Nanobody design against a Hoeflea winged helix-turn-helix regulator

The site on this target, a winged helix-turn-helix transcriptional regulator from Hoeflea, is chemically mixed. Its helices place arginines and acidic residues beside small nonpolar patches and exposed backbone. A binder has to cover the nonpolar surface while leaving nearby charges and hydrogen-bonding groups with either a partner or access to water.

Target sequence: MAGPPIAETLTALIGDRAYLALVEHYGGTRLYVPRSAGLSDLPGQIGEAAAGKLASAYGGEYIKVPLDRERRASHYRNNRLSNAEIARRLGITESGVERLFKRVRKAADDDQLSLL

Starting binder, a 116-residue nanobody (VHH): QVQLVESGGGLVQPRGSLRLSCAASGFTFRILTMSWYRQAPGKEREMVSTITVLAGIINYSDSVKGRFTISRDNAKNTVYLHMNSLKPEDTAVYYCNAKDRQNSPWGQGTQVTVSS

Backbone model:
């Protein structure tokens, strides 16, 4: 049974701010979720409430944390980081950042066209 | 490499206040979370407060909630710990920690002494 993408599921579970923190710390890795949030670093990394929700939903399991460069890049731009700063944080080139935002703009344009 | 320098410790009377500072230098763009820990003589080092750099998620230990406030100045790469209503039990060496994905460097610590 196909469910929503893991990124959407995690965002709905823990909220946008905590999800961003999760992908910044663990993006592109497998994360073991302890059954008790208090037995891990997660509360300090994503917040106590979010860590508790993650433990309730996935305690005792590994989750594959999305890399989610597009959402991270958008967050960094909303905080007024330059392309150079975004590139350093994502571990890609400035050209890579430019191509990433070009893809984001194209997706937004396609969504707008579908509404017409 | 990230280097951390704490300052602002000292001797203070009970119910007094202090502000600790931790200045980060080096590859600061890699830092995801900055934290304050403390260690009293004969005790294990314990978490006091954490703040995530961009998401701004803040946690406090139960022992300091309502009395201490963590904040961060992004332009100066500096985190602060505003300590109010100090108690003799708060006497400790206070350490700054910065965490990226791979490393968790510590500062040298600053002594806080609350005398009766």
């Amino acid at each position: 049974m196909a469910g929503p993408p893991i990124a959407e599921t995690l965002t709905a579970l823990i909220g946008d701010r905590a999800y961003l923190a999760l992908v910044e710390h663990y993006g592109g890795t497998r994360l073991y979720v302890p059954r008790s949030a208090g037995l891990s670093d997660l509360p300090g990394q994503i917040g106590e409430a979010a860590a508790g929700k993650l433990a309730s939903a996935y305690g005792g399991e590994y989750i594959k944390v999305p890399l989610d460069r597009e959402r991270r890049a958008s967050h960094y731009r909303n905080n007024r980081l330059s392309n150079a700063e975004i590139a350093r944080r994502l571990g890609i080139t400035e050209s890579g950042v430019e191509r990433l935002f070009k893809r984001v703009r194209k997706a937004a344009d396609d969504d707008q066209l579908s509404l017409l | 490499q990230v280097q951390l320098v704490e300052s602002g410790g000292g001797l203070v009377q009970p119910r007094g206040s202090l502000r600790l500072s931790c200045a980060a230098s080096g590859f600061t763009f890699r830092i995801l979370t900055m934290s304050w820990y403390r260690q009293a003589p004969g005790k294990e080092r314990e978490m006091v407060s954490t703040i995530t750099v961009l998401a701004g998620i803040i946690n406090y230990s139960d022992s300091v909630k309502g009395r201490f406030t963590i904040s961060r100045d992004n332009a100066k790469n500096t985190v602060y710990l505003h300590m109010n209503s100090l108690k003799p039990e708060d006497t400790a060496v206070y350490y700054c920690n910065a965490k990226d994905r791979q490393n968790s460097p510590w500062g040298q610590g600053t002594q806080v002494t609350v005398s009766s």

None of these binders has been made or assayed, and all structures and outcomes are computed predictions. Residues are numbered sequentially along each chain, without an antibody numbering scheme. Each design adds one mutation to the template, meaning the best design so far, and replaces it only if superior by the score.

1. Design I57W mutates a CDR2 isoleucine of the binder that rests against the target's A18 and I46. It is inferior to the template by the score. The model cannot place the variant on the target with confidence, so there are no new contacts to interpret. A plausible reason is that this spot between two helical stretches fits the shape of isoleucine closely, and a broad indole ring does not match it.

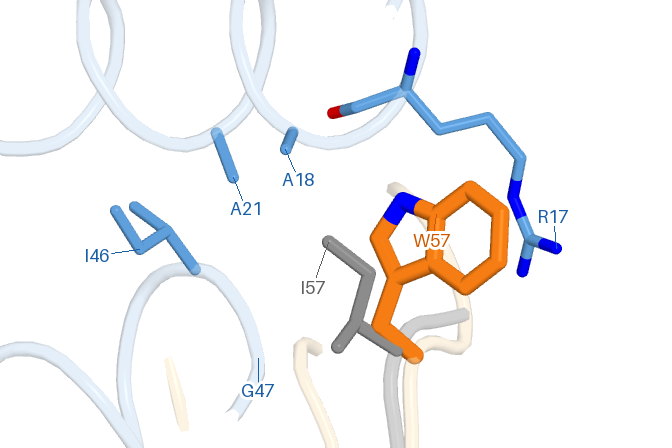
I57W overlaid on the template's pose near target R17, A18, A21 and I46, with the old side chain in gray, the new one in orange and target residues in blue. Throughout, dashed lines are the polar contacts of just the one model drawn; the text goes by what most predictions agree on, which may be fewer bonds.

2. The binder's K99, in CDR3, forms a salt bridge with target D41, and K99A cuts it back to a methyl group. By the score, this design is inferior. No reliable pose emerges. Alanine has neither the charge nor the reach to pair with the aspartate, which suggests that the salt bridge helps hold the binder in position.

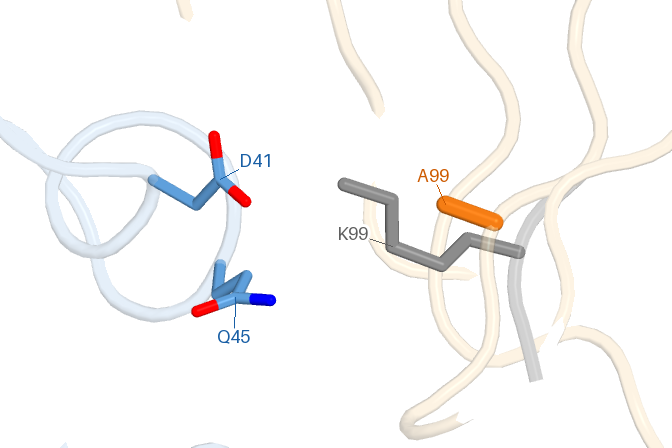
K99A laid onto the template's pose, with target D41 and Q45.

3. F29L replaces the CDR1 phenylalanine that lies against target R88. The score rates the design inferior, and its position on the target is uncertain. An aromatic face can interact favorably with an arginine's positive charge. Leucine is nonpolar too, but it may offer this charged neighbor too little.

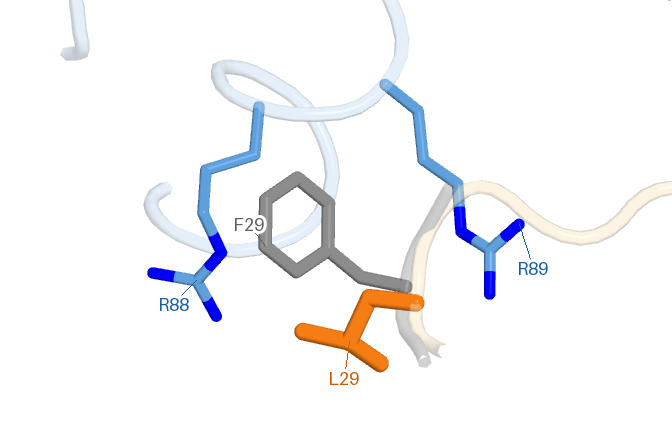
F29L beside target R88 and R89.

4. In CDR2, L54 touches the target's Y76 and R89, and L54P turns it into proline. The result is inferior by the score, with no dependable binding geometry. Proline reaches less far than leucine and restricts the backbone, so it could both weaken the packing and reshape the loop.

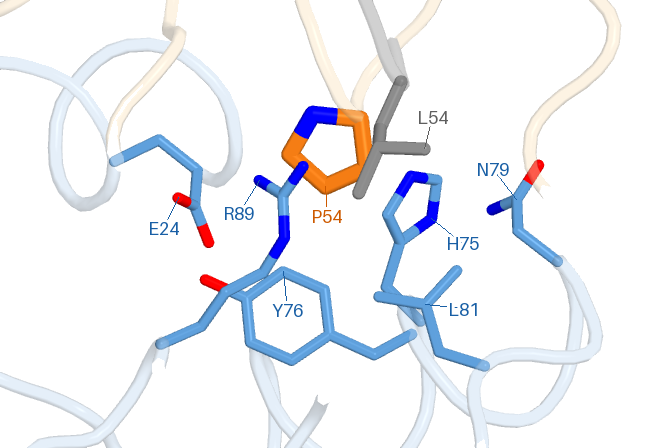
L54P among target residues including H75, Y76 and R89.

5. I31R puts arginine at a CDR1 position where isoleucine only grazes target R89. This design is inferior to the template by the score. Its docking is unresolved, and so slight an original contact explains little. One possibility is that the added positive charge is unwelcome near the target's R88 and R89.

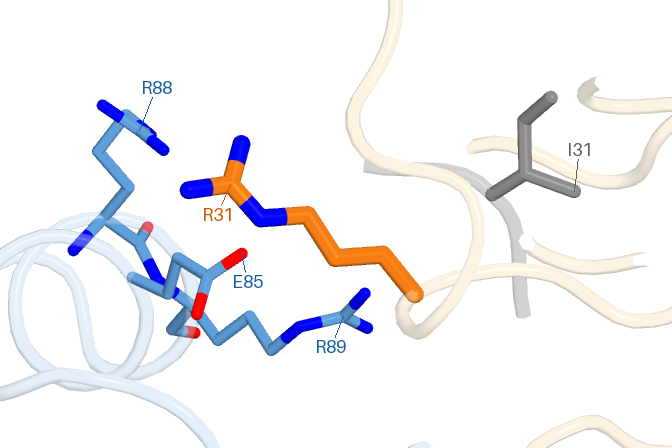
I31R superimposed on the template's pose, with target E85, R88 and R89.

6. T50 of the binder's CDR2 sits against target G44, and T50H exchanges it for histidine. The variant comes out inferior by the score, and the prediction does not settle on a complex. Glycine lets a partner come very close to the helix backbone, so there may be too little room at position 50 for a ring.

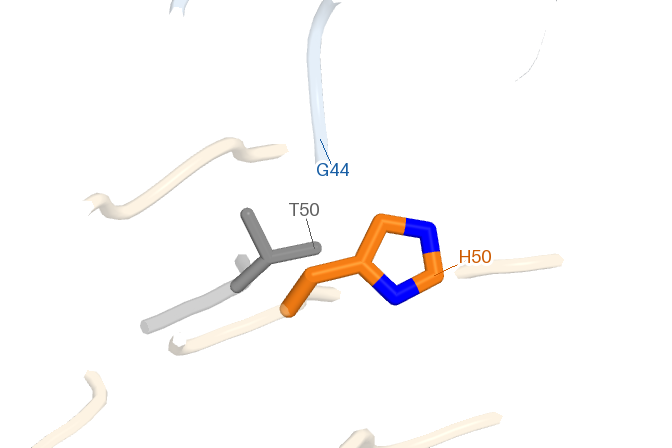
T50H next to target G44.

7. R101Y mutates a CDR3 arginine that hydrogen-bonds to the backbone of target V23, E24 and G27, leans on H25 and G27, and lies near the like charge of R72. By the score it is inferior. No trustworthy pose is found. Tyrosine removes the possible repulsion, but its single hydroxyl probably cannot replace a guanidinium group that serves several backbone carbonyls where the helix gives way to a loop.

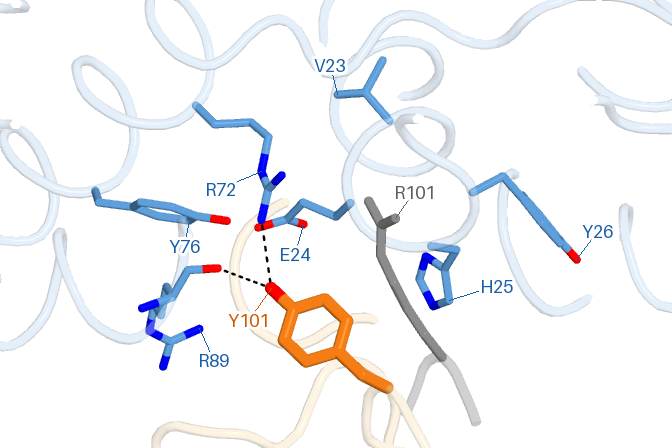
R101Y with target V23, E24, H25 and R72.

8. A55L enlarges a CDR2 alanine whose contact is a backbone hydrogen bond to target R17. The design is superior by the score and becomes the template. L55 keeps that bond and adds side-chain packing against the target's R17, L20, A21 and H75. Elsewhere, the binder loses the backbone bond from G56 to R17, the contact of I57 with A18, and the bond from N59 to the E48 backbone. Leucine probably covers a largely nonpolar patch that alanine is too short to reach, and this appears to outweigh the losses.

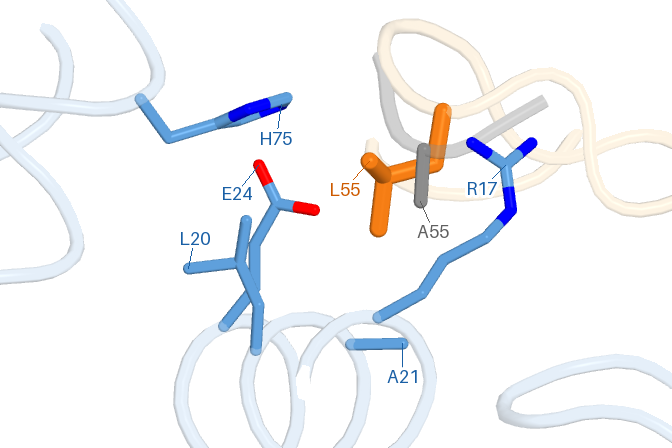
A55L with target R17, L20, A21 and H75.

9. In the new template, the binder's R101 still bonds to the backbone of target V23, E24 and G27, close to R72. R101K substitutes lysine, and the score finds it far inferior. The variant has no convincing placement. Because lysine keeps the positive charge, charge alone seems insufficient. As with tyrosine, the likely deficit is arginine's flat, widely spread array of hydrogen-bond donors.

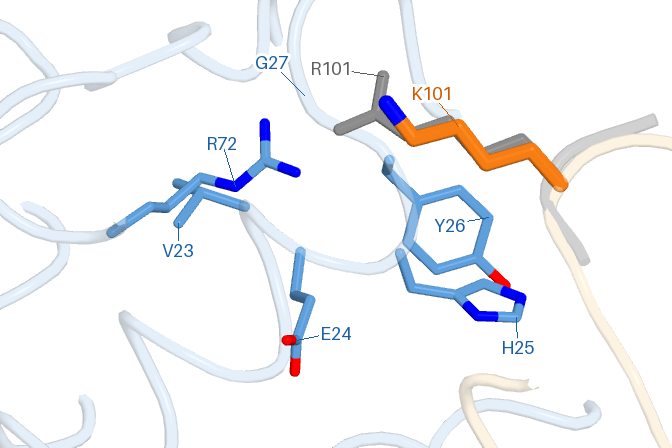
R101K near target V23, E24, G27 and R72.

10. N59H changes a CDR2 asparagine that now simply rests on target P43. This design is far superior by the score and takes over as the template, carrying A55L with it. H59 touches both P43 and G44, and the binder's R101 gains a bond to the backbone of target H25. Binder T33 trades its hydrogen bond to H25 for packing, while F29 loses a backbone bond to target R89. The flat imidazole may cover the proline-glycine surface better than a small amide does, although the shifts elsewhere could also contribute.

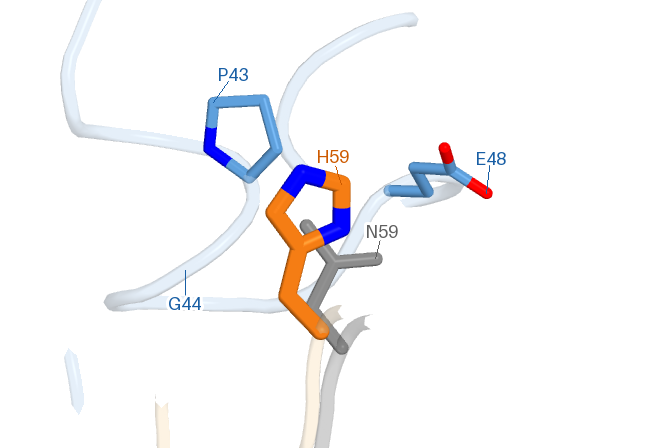
N59H with target P43, G44 and E48.

11. The binder's T33, in CDR1, lies against target H25, and T33Y replaces it with tyrosine. The outcome is far inferior by the score. With no credible pose to inspect, the cause is a matter of inference. A large, rigid ring may not fit between H25 and the target helix that carries G44 and Q45.

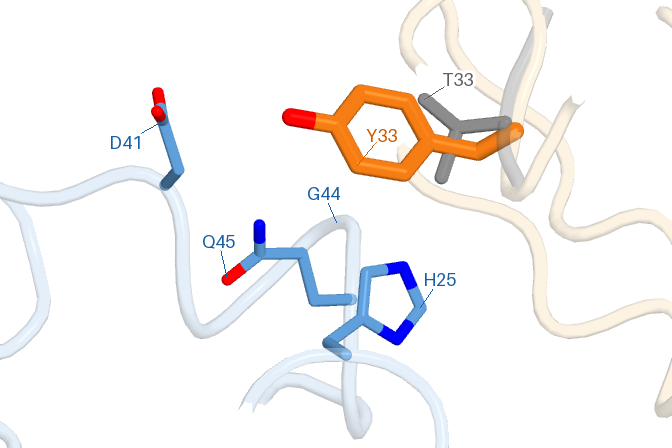
T33Y placed on the template's pose, with target H25, D41, G44 and Q45.

12. T52Y introduces tyrosine in CDR2, where threonine contacts target Q45. By the score, the design is far inferior to the template, and the model leaves its orientation in doubt. Threonine already reaches the target, so a much longer aromatic side chain would probably crowd the helix and push nearby binder residues off their partners.

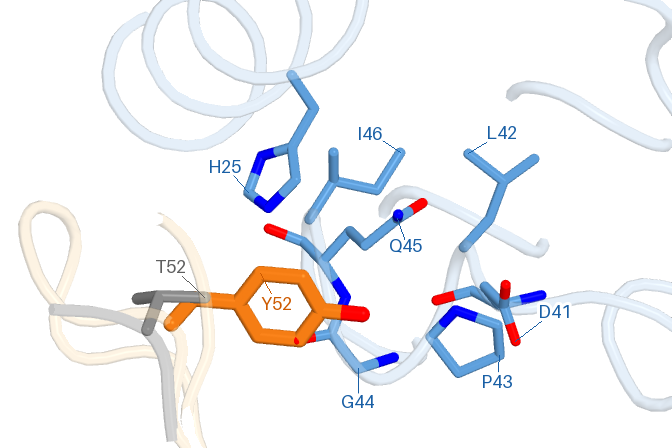
T52Y overlaid on the template's pose, with target Q45 and neighbors including H25, G44 and I46.

13. F29E puts an acid in place of the binder phenylalanine that lies on target R88. The design is about level with the template by the score, so F29 stays. E29 also packs against R88, though no salt bridge is predicted. An aromatic ring is evidently not essential in this template. Phenylalanine and glutamate can each attract an arginine in a way that leucine cannot, but F29L comes from an earlier template, which limits the comparison.

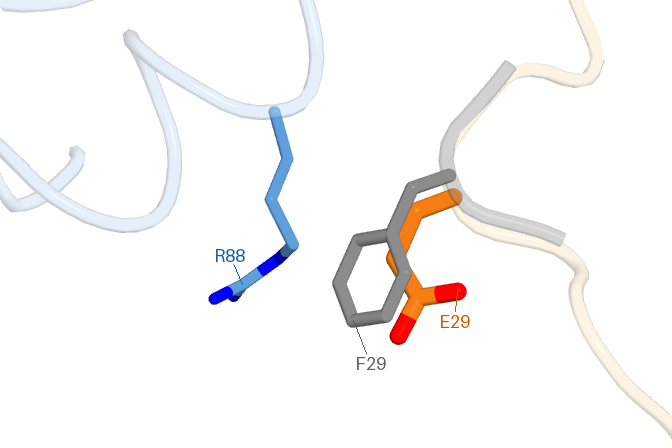
F29E beside target R88.

14. L32 in the binder's CDR1 lies across target E24 and H25, and L32K makes it a lysine. The score puts this design far below the template as an inferior variant, and no well-defined complex results. Although lysine could in principle pair with E24, the position may need leucine's nonpolar packing more. The target's R72 and R89 are also in the neighborhood and could oppose an extra positive charge.

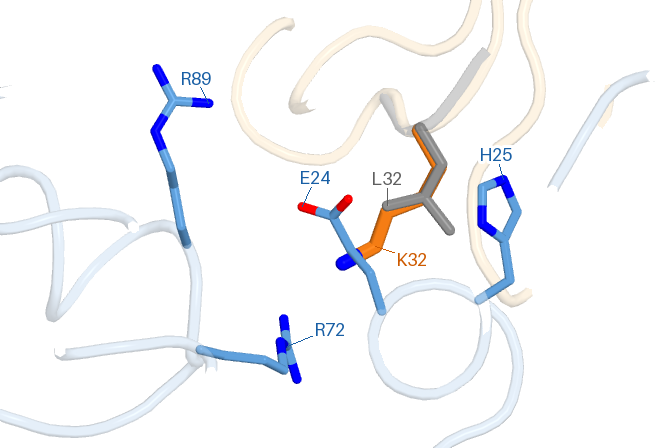
L32K superimposed on the template's pose, with target E24, H25, R72 and R89.

15. T33Q gives glutamine to the CDR1 position where threonine touches target H25. It is superior by the score, and the mutation joins A55L and N59H in the template. Q33 hydrogen-bonds to the backbone of target G44 in place of the H25 contact. Meanwhile, binder T50 no longer touches G44, and L55 no longer touches H75. A slim, flexible side chain with an amide tip can apparently reach this exposed backbone through a space that does not suit tyrosine.

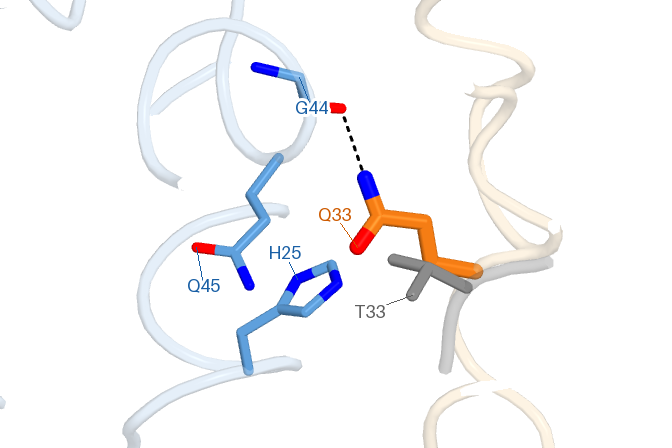
T33Q with target H25, G44 and Q45.

16. L54H mutates the CDR2 leucine that now nestles against target H75 and Y76. By the score, the variant is far inferior. The prediction offers no firm pose for it. Histidine is flatter and more polar than leucine, and proline also fares poorly here, so the two target rings seem to prefer an aliphatic side chain with leucine's reach.

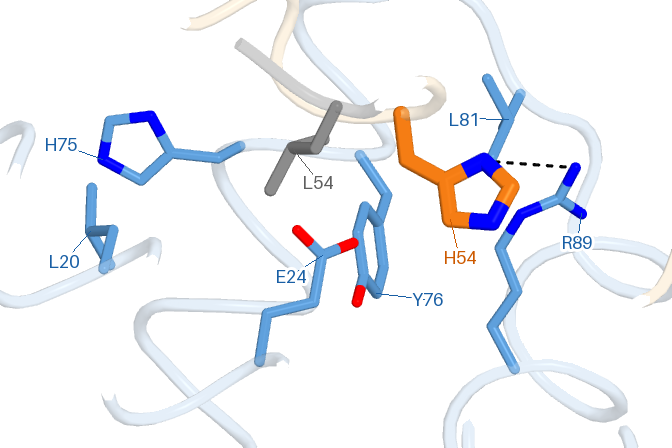
L54H among target residues including L20, H75, Y76 and R89.

17. The binder's I57 touches target I46, and I57L swaps it for its isomer. This design is far inferior by the score and is not kept. L57 still contacts I46. Binder Q33 switches its hydrogen bond from the G44 backbone to H25, while T50 regains G44 and L55 regains H75. These contacts do not readily explain so large a drop. Together with I57W, the result suggests that isoleucine's particular shape matters, perhaps because its branch near the backbone helps set the position of CDR2.

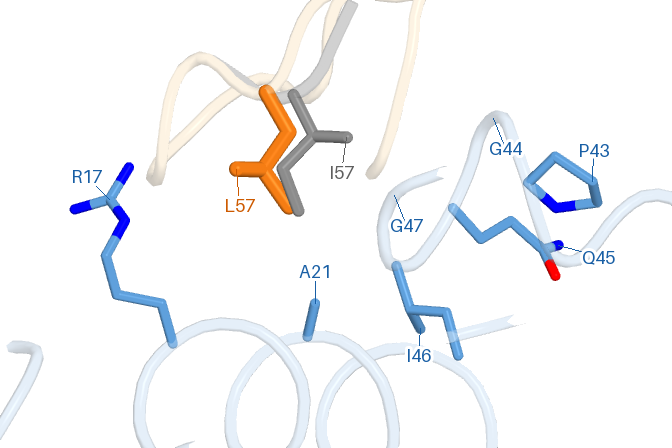
I57L with target R17, A21, G44 and I46.

The best design overall carries T33Q, A55L and N59H. It is far superior to the starting nanobody by the score, and its interface is predicted with confidence.

Final sequence: QVQLVESGGGLVQPRGSLRLSCAASGFTFRILQMSWYRQAPGKEREMVSTITVLLGIIHYSDSVKGRFTISRDNAKNTVYLHMNSLKPEDTAVYYCNAKDRQNSPWGQGTQVTVSS

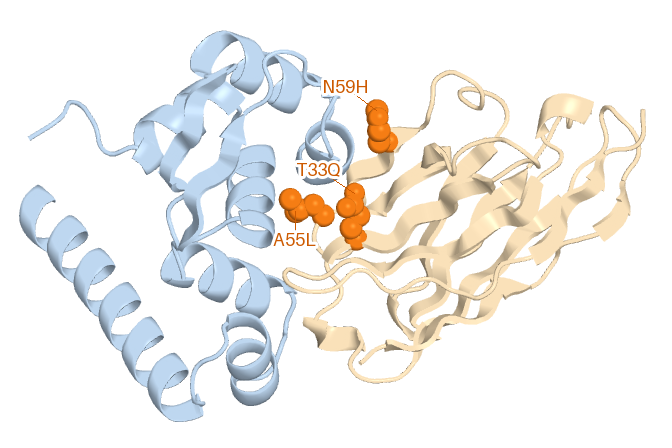
The whole final complex, with the target in pale blue, the binder in pale orange and the side chains from T33Q, A55L and N59H as orange spheres.

Against this target, the predictions favor a binder that combines closely fitted packing with a few specific polar contacts. In CDR2, they favor leucine at 54 against target H75 and Y76, leucine at 55 over R17, L20 and A21, isoleucine at 57 on I46, and histidine at 59 across P43 and G44. In CDR1, they favor leucine at 32 on target E24 and H25, and glutamine at 33 reaching the G44 backbone. Position 29, beside target R88, accepts phenylalanine or glutamate about equally. In CDR3, the preference is for lysine at 99 paired with target D41, and for arginine at 101 bonded to the backbone of V23, E24 and G27 despite the nearby R72.

The predictions disfavor tyrosine at binder positions 33 and 52, histidine at 50 and 54, proline at 54, tryptophan at 57, and added positive charge at 31 or 32. Chemical similarity is no guarantee either, since F29L, R101K and I57L are all inferior by the score. Extra side-chain size is expected to help binding where it reaches uncovered nonpolar surface or exposed backbone without crowding the target's helices.